# Mutating a Nanobody Against a DUF2922 Protein

A phenylalanine on a helix, flanked by leucine and isoleucine, marks this site on a DUF2922 domain-containing protein from Peptostreptococcaceae incertae sedis. The binder is a nanobody. All structures and binding effects described here come from calculation, not experiment.

Target: MKRILEMKFIKEDGKTTTISFDNIKDNVTDTDIKNLMDFIVTKNIFTFKGVGISEKKEAKIINVDTHNVYID

Starting nanobody: QVQLVESGGGLVQAGGSLRLSCAASGSTFSLKPMGWYRQAPGKQRELVAAITRSGLAIYADSVKGRFTISRDNAKNTVYLQMNSLKPGDTAVYYCNLETSSSREESDYWGQGTQVTVSS

The two are predicted to dock like this:
Amino acid sequence: MKRILEMKFIKEDGKTTTISFDNIKDNVTDTDIKNLMDFIVTKNIFTFKGVGISEKKEAKIINVDTHNVYID
Amino acid sequence: QVQLVESGGGLVQAGGSLRLSCAASGSTFSLKPMGWYRQAPGKQRELVAAITRSGLAIYADSVKGRFTISRDNAKNTVYLQMNSLKPGDTAVYYCNLETSSSREESDYWGQGTQVTVSS
């Protein structure tokens, strides 16, 4: 099973942006995610064409199951 | 209460590599991400990379693909592996730790370690 973390933020211009992690480990907790998102907003460390991040919007973990189908 | 000791800086030629270490000691460790920052002369201090206790890592765009942050929770140490160094990476590198959930609480900083990349 593949686990993807998507963190969505609202930028200073009111538009959204997403920071994602592929294949996160099972030991990643909601607390880690909240603390990372708070860090990103507080430190204002990313700009997207000169527009910074103003607040958290949502985060989710997407689980992807892959099922091989026999075709021969 | 918390002491941060950076090491591993030095002079290196462009294209070279360095590994920085930041050992944290003291009575309290935070669940907050630990980070590496840098400051070149005449410039503002900027985030280079940060890592959570579980290993989620973020990077400044200028270092993605070249730098890797990691941590050893048993040793309370954060590392910054710097590969493919460029003259523009020349700066004093600082380790940072927040010890509180309040955004107004004090950050802990090391004294910095100089990285100089010659062309």
């Amino acid at each position: 099973m593949k686990r993807i973390l998507e963190m969505k933020f609202i930028k200073e211009d009111g538009k959204t942006t997403t920071i994602s992690f592929d294949n996160i480990k099972d030991n990643v907790t909601d607390t880690d995610i909240k603390n990372l998102m708070d860090f990103i907003v507080t430190k204002n460390i990313f700009t997207f064409k000169g527009v910074g991040i103003s607040e958290k919007k949502e985060a989710k973990i997407i689980n992807v199951d892959t099922h091989n189908v026999y075709i021969d | 209460q918390v002491q941060l000791v950076e090491s591993g800086g030095g002079l290196v030629q462009a294209g070279g590599s360095l590994r920085l270490s930041c050992a944290a000691s003291g009575s309290t460790f935070s669940l907050k991400p630990m980070g590496w920052y840098r400051q070149a002369p005449g410039k503002q201090r900027e985030l280079v990379a940060a890592i959570t206790r579980s290993g989620l890592a973020i990077y400044a765009d200028s270092v993605k693909g070249r730098f890797t942050i990691s941590r050893d929770n048993a040793k309370n140490t954060v590392y910054l592996q710097m590969n493919s160094l460029k003259p523009g990476d020349t700066a004093v590198y600082y380790c940072n730790l927040e010890t509180s959930s309040s955004r107004e609480e004090s950050d802990y900083w090391g004294q910095g370690t100089q990285v100089t990349v010659s062309s």

Numbering is sequential along each chain, not by an antibody scheme. The phenylalanine is target F39, initially contacted by binder P33, L47, A50 and I58. Each mutant is made from the running best and compared with it.

## Y59→D and N96→V

Problem: Binder Y59 in CDR2 grazes target F46, while N96 in CDR3 has no steady contact. What do aspartate and valine do here?

Solution: The mutant underperforms in silico and is dropped. Neither new residue holds a target contact. Elsewhere, binder E98 gains packing on target F39 and binder S54 loses its backbone hydrogen bond to target D32, suggesting an indirect effect.

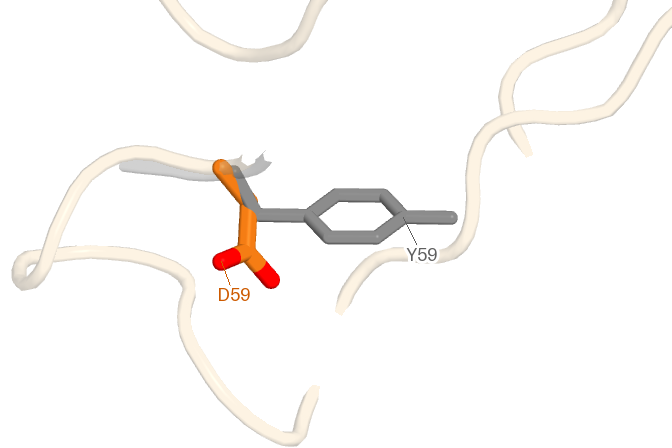
Y59→D, with no target residue near enough to draw; close-ups show old side chains in gray, new ones in orange and target residues in blue. Throughout, dashed lines are the polar contacts of just the one model drawn; a bond that most other predictions lack is treated as absent in the text.

## P33→Y and L56→E

Problem: Binder P33 in CDR1 rests on target N35, L36 and F39. Binder L56 in CDR2 sits among target L5, F21, V28 and L36. How do tyrosine and glutamate fare?

Solution: The calculation strongly disfavors them, and finds no reliable binding arrangement. Burying a charge among hydrophobic residues is probably costly, though the tyrosine may also contribute.

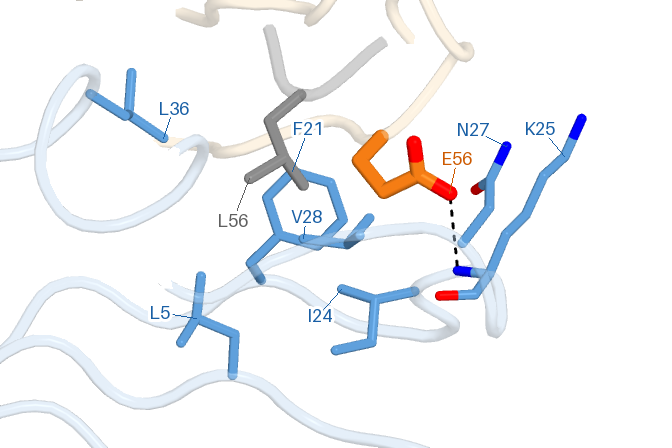
L56→E near target L5, F21, V28 and L36.

## L31→I and T52→R

Problem: Binder L31 in CDR1 makes a backbone hydrogen bond to target N35, and T52 in CDR2 lies against target L36. What follows from isoleucine and arginine?

Solution: These mutations are expected to hurt badly. The binder cannot be placed with confidence. Arginine may be too long for the space beside the helix, but its effect is not isolated.

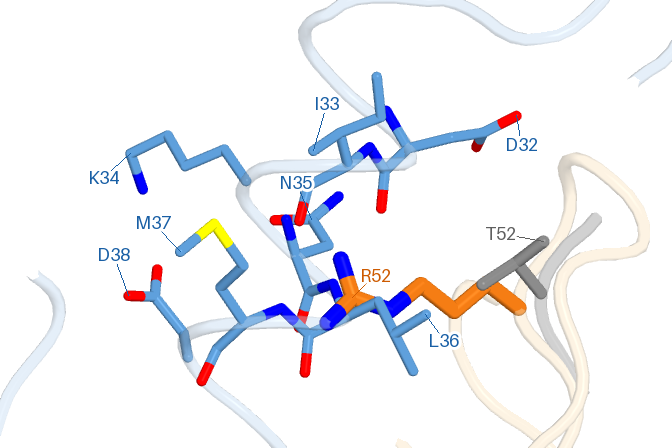
T52→R overlaid on the earlier design's pose, near target D32, N35 and L36.

## P33→F and L56→F

Problem: Binder P33 meets target N35, L36 and F39, and L56 occupies the pocket around target F21. What if both become phenylalanine?

Solution: The pair underperforms severely in silico, leaving the docking uncertain. Both replacements are hydrophobic, so the likely trouble is size or shape at one or both positions.

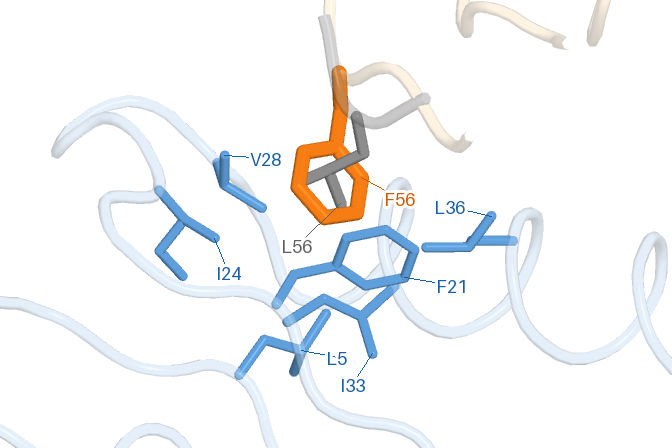
L56→F among target L5, F21, V28 and L36.

## E98→D

Problem: Binder E98 in CDR3 only brushes target K43. What happens with the same charge on a shorter side chain?

Solution: The mutant outperforms the starting design in silico and becomes the running best. D98 packs on target F39 and forms a salt bridge with K43, while binder T52 gains a hydrogen bond to target D32. The shorter residue may simply fit better beside F39; the salt bridge need not be the cause.

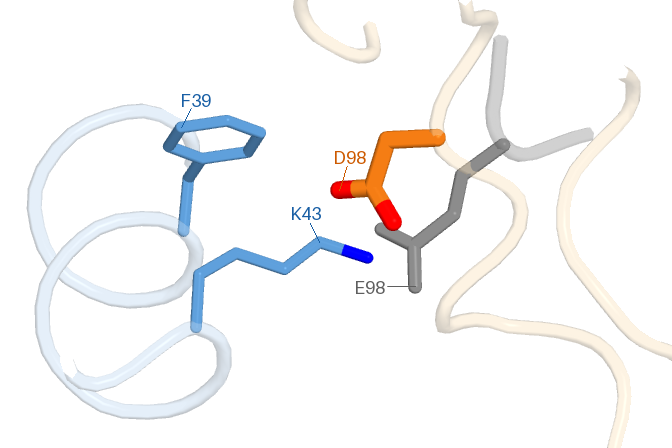
E98→D beside target F39 and K43.

## S54→Y and D98→L

Problem: Binder S54 in CDR2 touches target N27 and hydrogen-bonds to D32, while binder D98 contacts target F39 and K43. How do tyrosine and leucine compare?

Solution: They are heavily disfavored by the calculation, and no dependable complex emerges. Tyrosine may crowd the CDR2 turn against the target, or leucine may fit poorly beside F39.

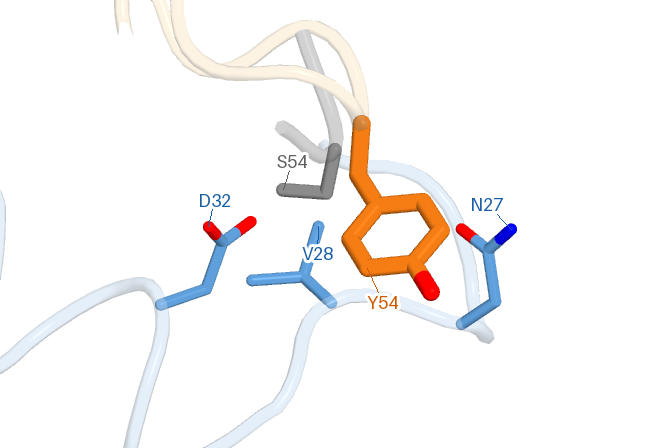
S54→Y near target N27, V28 and D32.

## P33→I and E104→R

Problem: Binder P33 now packs on target N35 and F39, whereas E104 in CDR3 has no lasting contact. What do isoleucine and a charge reversal bring?

Solution: The pair is expected to help, and both mutations join the running best. Binder I33 keeps the same partners, R104 makes no steady contact, and binder L31 loses its backbone bond to target N35. The contacts do not explain the gain. Isoleucine may cover the helix better, but neither mutation is tested alone.

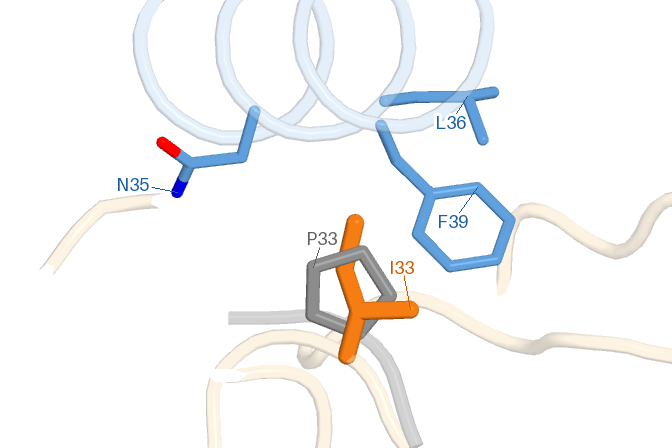
P33→I against target N35, L36 and F39.

## R53→W

Problem: Binder R53 in CDR2 makes only glancing contact with target D32. Does exchanging its charge for a large ring matter?

Solution: The calculation has no real preference, so R53 stays. Tryptophan also just skims D32, suggesting that this side chain contributes little to the interface.

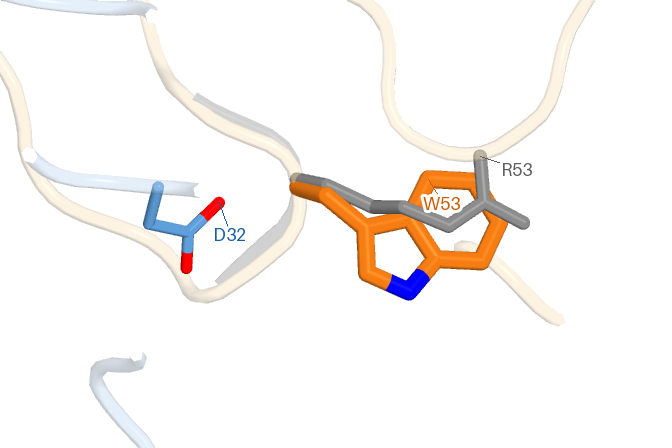
R53→W near target D32.

## D98→V

Problem: Binder D98 packs on target F39 and pairs with K43. What is the effect of an uncharged valine?

Solution: The mutant performs about equally in silico, and D98 is retained. Valine keeps the F39 contact, although the salt bridge disappears, as does binder S100's contact with target T42. A compact side chain therefore seems more important here than charge.

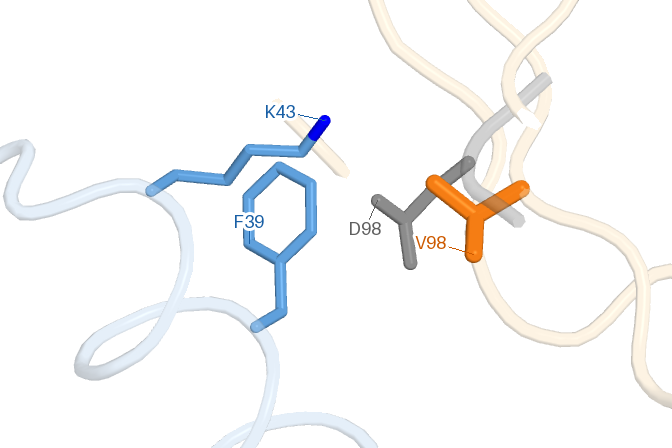
D98→V beside target F39 and K43.

## L56→V and S100→H

Problem: Binder L56 reaches target L5, F21, V28 and L36, and S100 in CDR3 touches target T42. How do valine and histidine do?

Solution: This combination is expected to hurt and is set aside. V56 no longer reaches L5, and H100 contacts target N35 instead of T42. Valine may underfill the pocket, though the histidine could share responsibility.

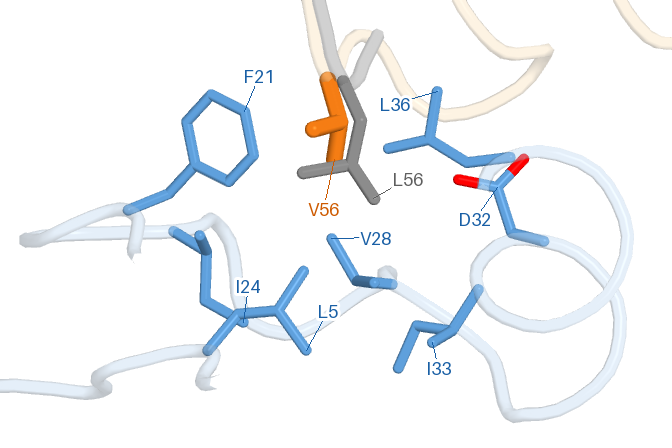
L56→V among target L5, F21, V28 and L36.

## S106→A

Problem: Binder S106 in CDR3 has no consistent target partner. What does removing its hydroxyl do?

Solution: It is expected to make little difference, and serine stays. Alanine has no partner either, as fits a position outside the interface.

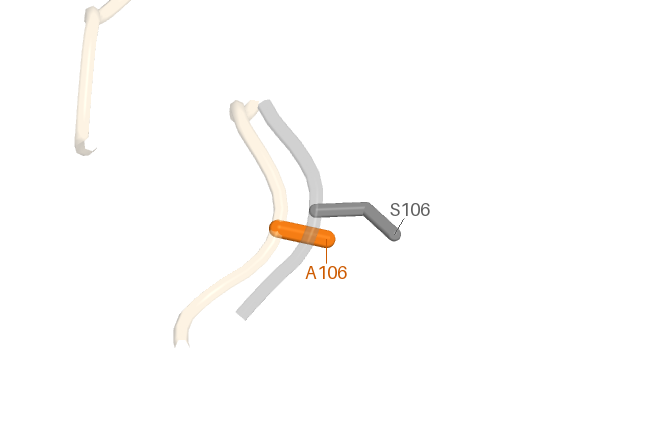
S106→A, with no target residue close enough to show.

## A50→K and R53→K

Problem: Binder A50 in CDR2 lies against target F39, and R53 grazes target D32. What if both become lysine?

Solution: The mutant underperforms by a wide margin in silico. K50 still touches F39, and K53 makes a backbone hydrogen bond to D32 while binder S54 loses its own. Since position 53 tolerates tryptophan, the likelier culprit is a long, charged residue replacing alanine against the aromatic ring.

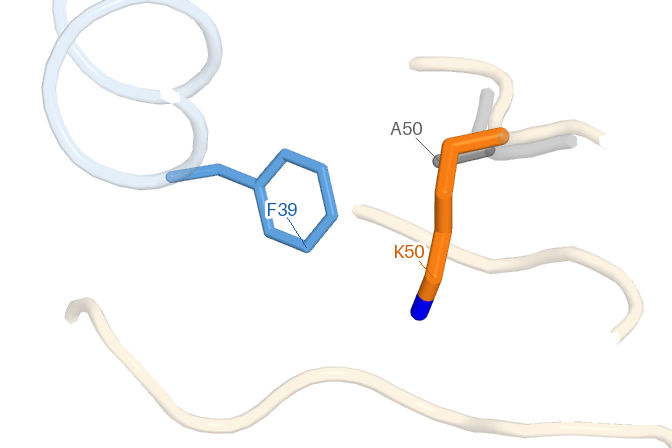
A50→K against target F39.

## L56→I and D98→E

Problem: Binder L56 contacts target L5, F21, V28 and L36, while D98 contacts target F39 and K43. How do two conservative replacements fare?

Solution: The calculation disfavors them sharply. I56 loses L5, and binder S100 loses target T42, although E98 retains both F39 and the salt bridge. Glutamate has already proved less favorable than aspartate in the calculation, and isoleucine's different branching may add to the cost.

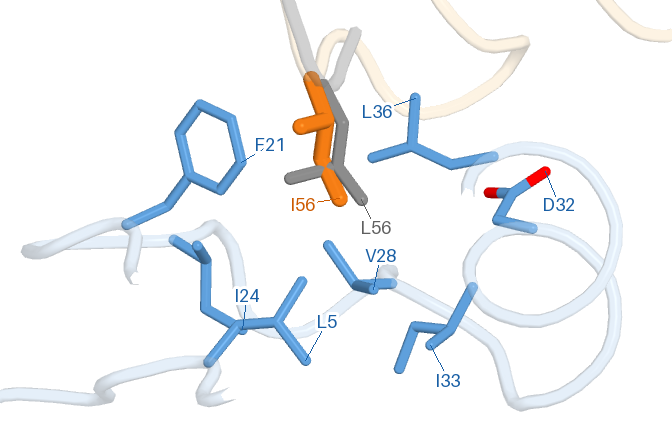
L56→I among target L5, F21, V28 and L36.

## K32→M

Problem: Binder K32 in CDR1 lightly touches target N35. What changes with methionine?

Solution: In silico the result is roughly a tie, so K32 remains. Methionine holds no steady contact, implying that little depends on the lysine's charge.

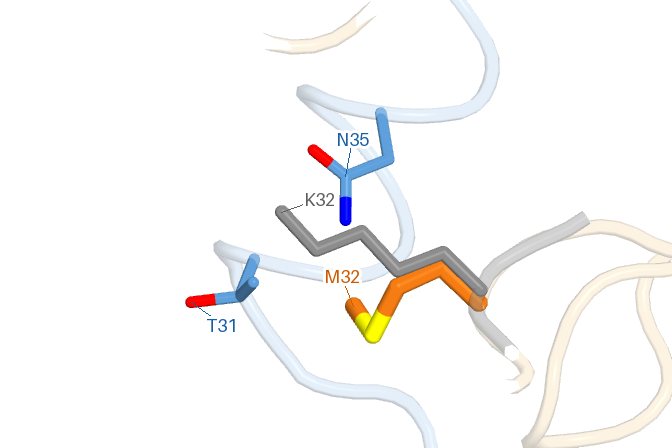
K32→M near target T31 and N35.

## I33→Q and T52→L

Problem: Binder I33 packs on target N35 and F39. Binder T52 hydrogen-bonds to target D32 and touches L36. What do glutamine and leucine do?

Solution: A large loss in binding is expected, and the model settles on no trustworthy orientation. Glutamine brings a polar group to a largely nonpolar patch, while leucine adds bulk and removes a hydroxyl. Either could be responsible.

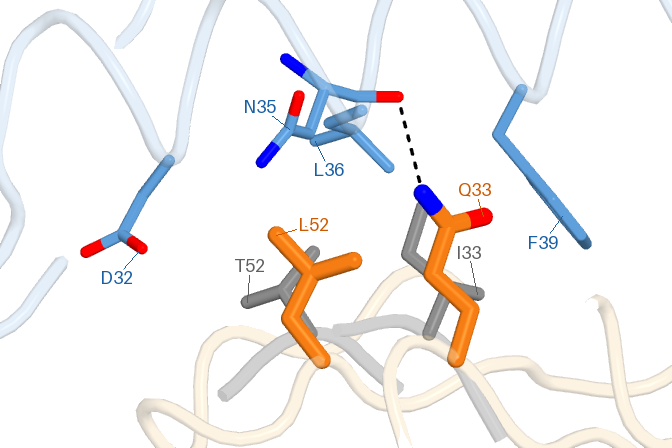
I33→Q and T52→L near target D32, N35, L36 and F39.

## L56→P and D107→P

Problem: Binder L56 fills the pocket lined by target L5, F21, V28 and L36, and D107 in CDR3 forms a salt bridge with target K43. What follows from proline at both?

Solution: The mutant is strongly disfavored by the calculation. P56 keeps only F21 and V28, and the salt bridge from 107 vanishes. Binder T52 loses its bond to target D32 and binder S100 loses target T42, though binder I58 gains target I40. Proline probably underfills the pocket and may distort either loop.

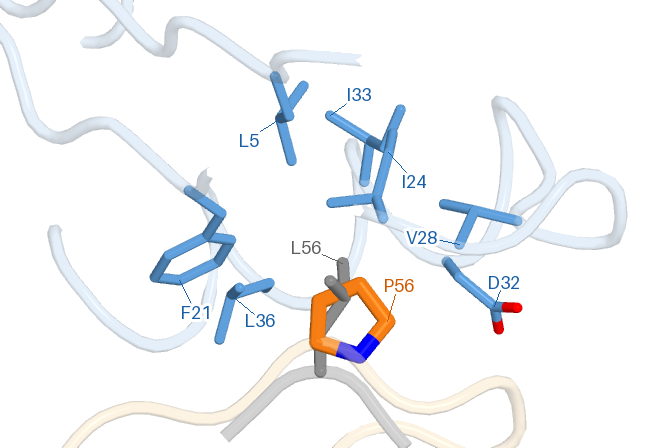
L56→P among target L5, F21, V28 and L36.

## L56→I and D107→E

Problem: Binder L56 reaches target L5 and its hydrophobic neighbors, and D107 pairs with target K43. How does isoleucine fare alongside a longer acid at 107?

Solution: The pair underperforms in silico. E107 preserves the salt bridge, but I56 again misses L5 and binder S100 again loses target T42. The repetition suggests that leucine's shape matters, although isoleucine is never tested alone.

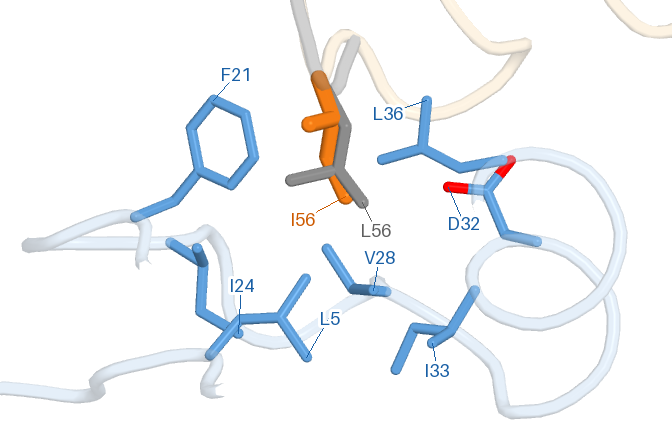
L56→I near target L5, F21, V28 and L36.

## I33→S and L56→W

Problem: Binder I33 covers target N35 and F39, and L56 sits in the pocket around target F21. What happens when the first shrinks to serine and the second grows to tryptophan?

Solution: The mutations are expected to hurt greatly, with no convincing placement on the target. Serine may give up nonpolar packing, and tryptophan may overfill the pocket.

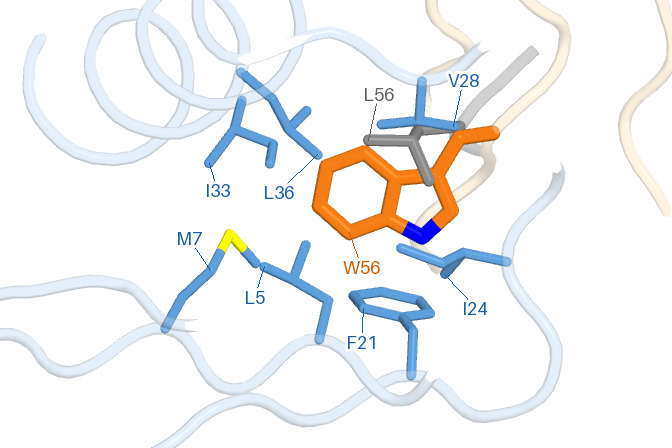
L56→W among target L5, M7, F21, V28 and L36.

## T52→S and S54→G

Problem: Binder T52 touches target L36 and binder S54 touches target N27, and both hydrogen-bond to target D32. What is the effect of trimming them to serine and glycine?

Solution: The calculation favors this mutant, which becomes the running best. S52 keeps its hydrogen bond and G54 keeps the backbone one, though the other contacts of these positions go. Binder I33 gains target L36, and binder I58 gains target I40. A slimmer turn may let the hydrophobic residues settle closer, but credit belongs to the pair.

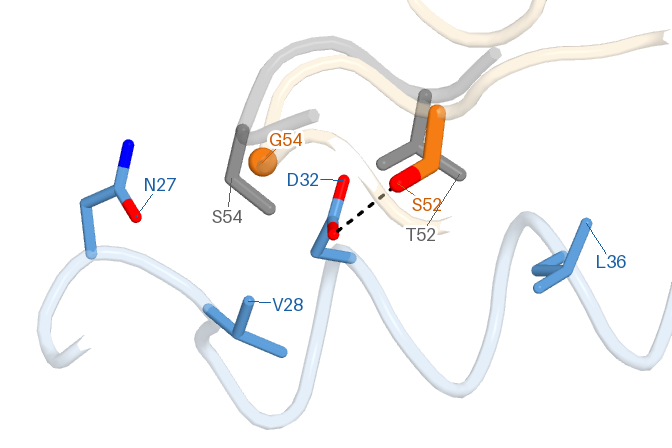
T52→S and S54→G near target N27, V28, D32 and L36.

## What the target asks of a binder

The overall best carries P33→I, T52→S, S54→G, E98→D and E104→R. It far outperforms the starting nanobody in silico, with a moderately confident predicted interface.

Final nanobody: QVQLVESGGGLVQAGGSLRLSCAASGSTFSLKIMGWYRQAPGKQRELVAAISRGGLAIYADSVKGRFTISRDNAKNTVYLQMNSLKPGDTAVYYCNLDTSSSRRESDYWGQGTQVTVSS

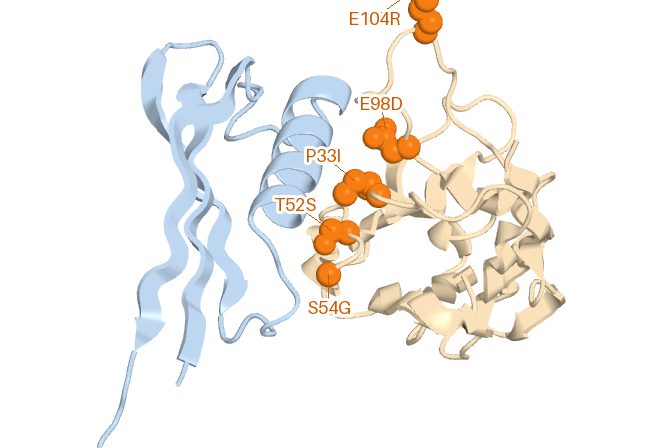
The final complex, with the target in pale blue, the binder in pale orange and side chains that differ from the start as orange spheres.

The predictions favor a closely fitted hydrophobic core. Binder L56 occupies a pocket of target L5, F21, I24, V28, I33 and L36. Every mutant replacing this leucine is disfavored, though each also carries another mutation. Binder I33, L47, A50 and I58 surround target F39, where the favored design uses aliphatic side chains and keeps position 50 small. L47 and I58 are never varied, so their importance is inferred from contacts alone.

At the polar edges, the predictions favor compact residues. Binder S52 and the backbone of R53 and G54 hydrogen-bond to target D32. Binder D98 and D107 pair with target K43, although valine serves about as well at 98. Binder positions 32, 53 and 106 tolerate the single mutations tried.

The predictions argue against aromatic, charged or undersized residues at binder position 56, aromatic or polar ones at 33, and added bulk at 50, 52, 54 or 98. Most of these cautions rest on paired mutations, but together they point to side chains that match the available space.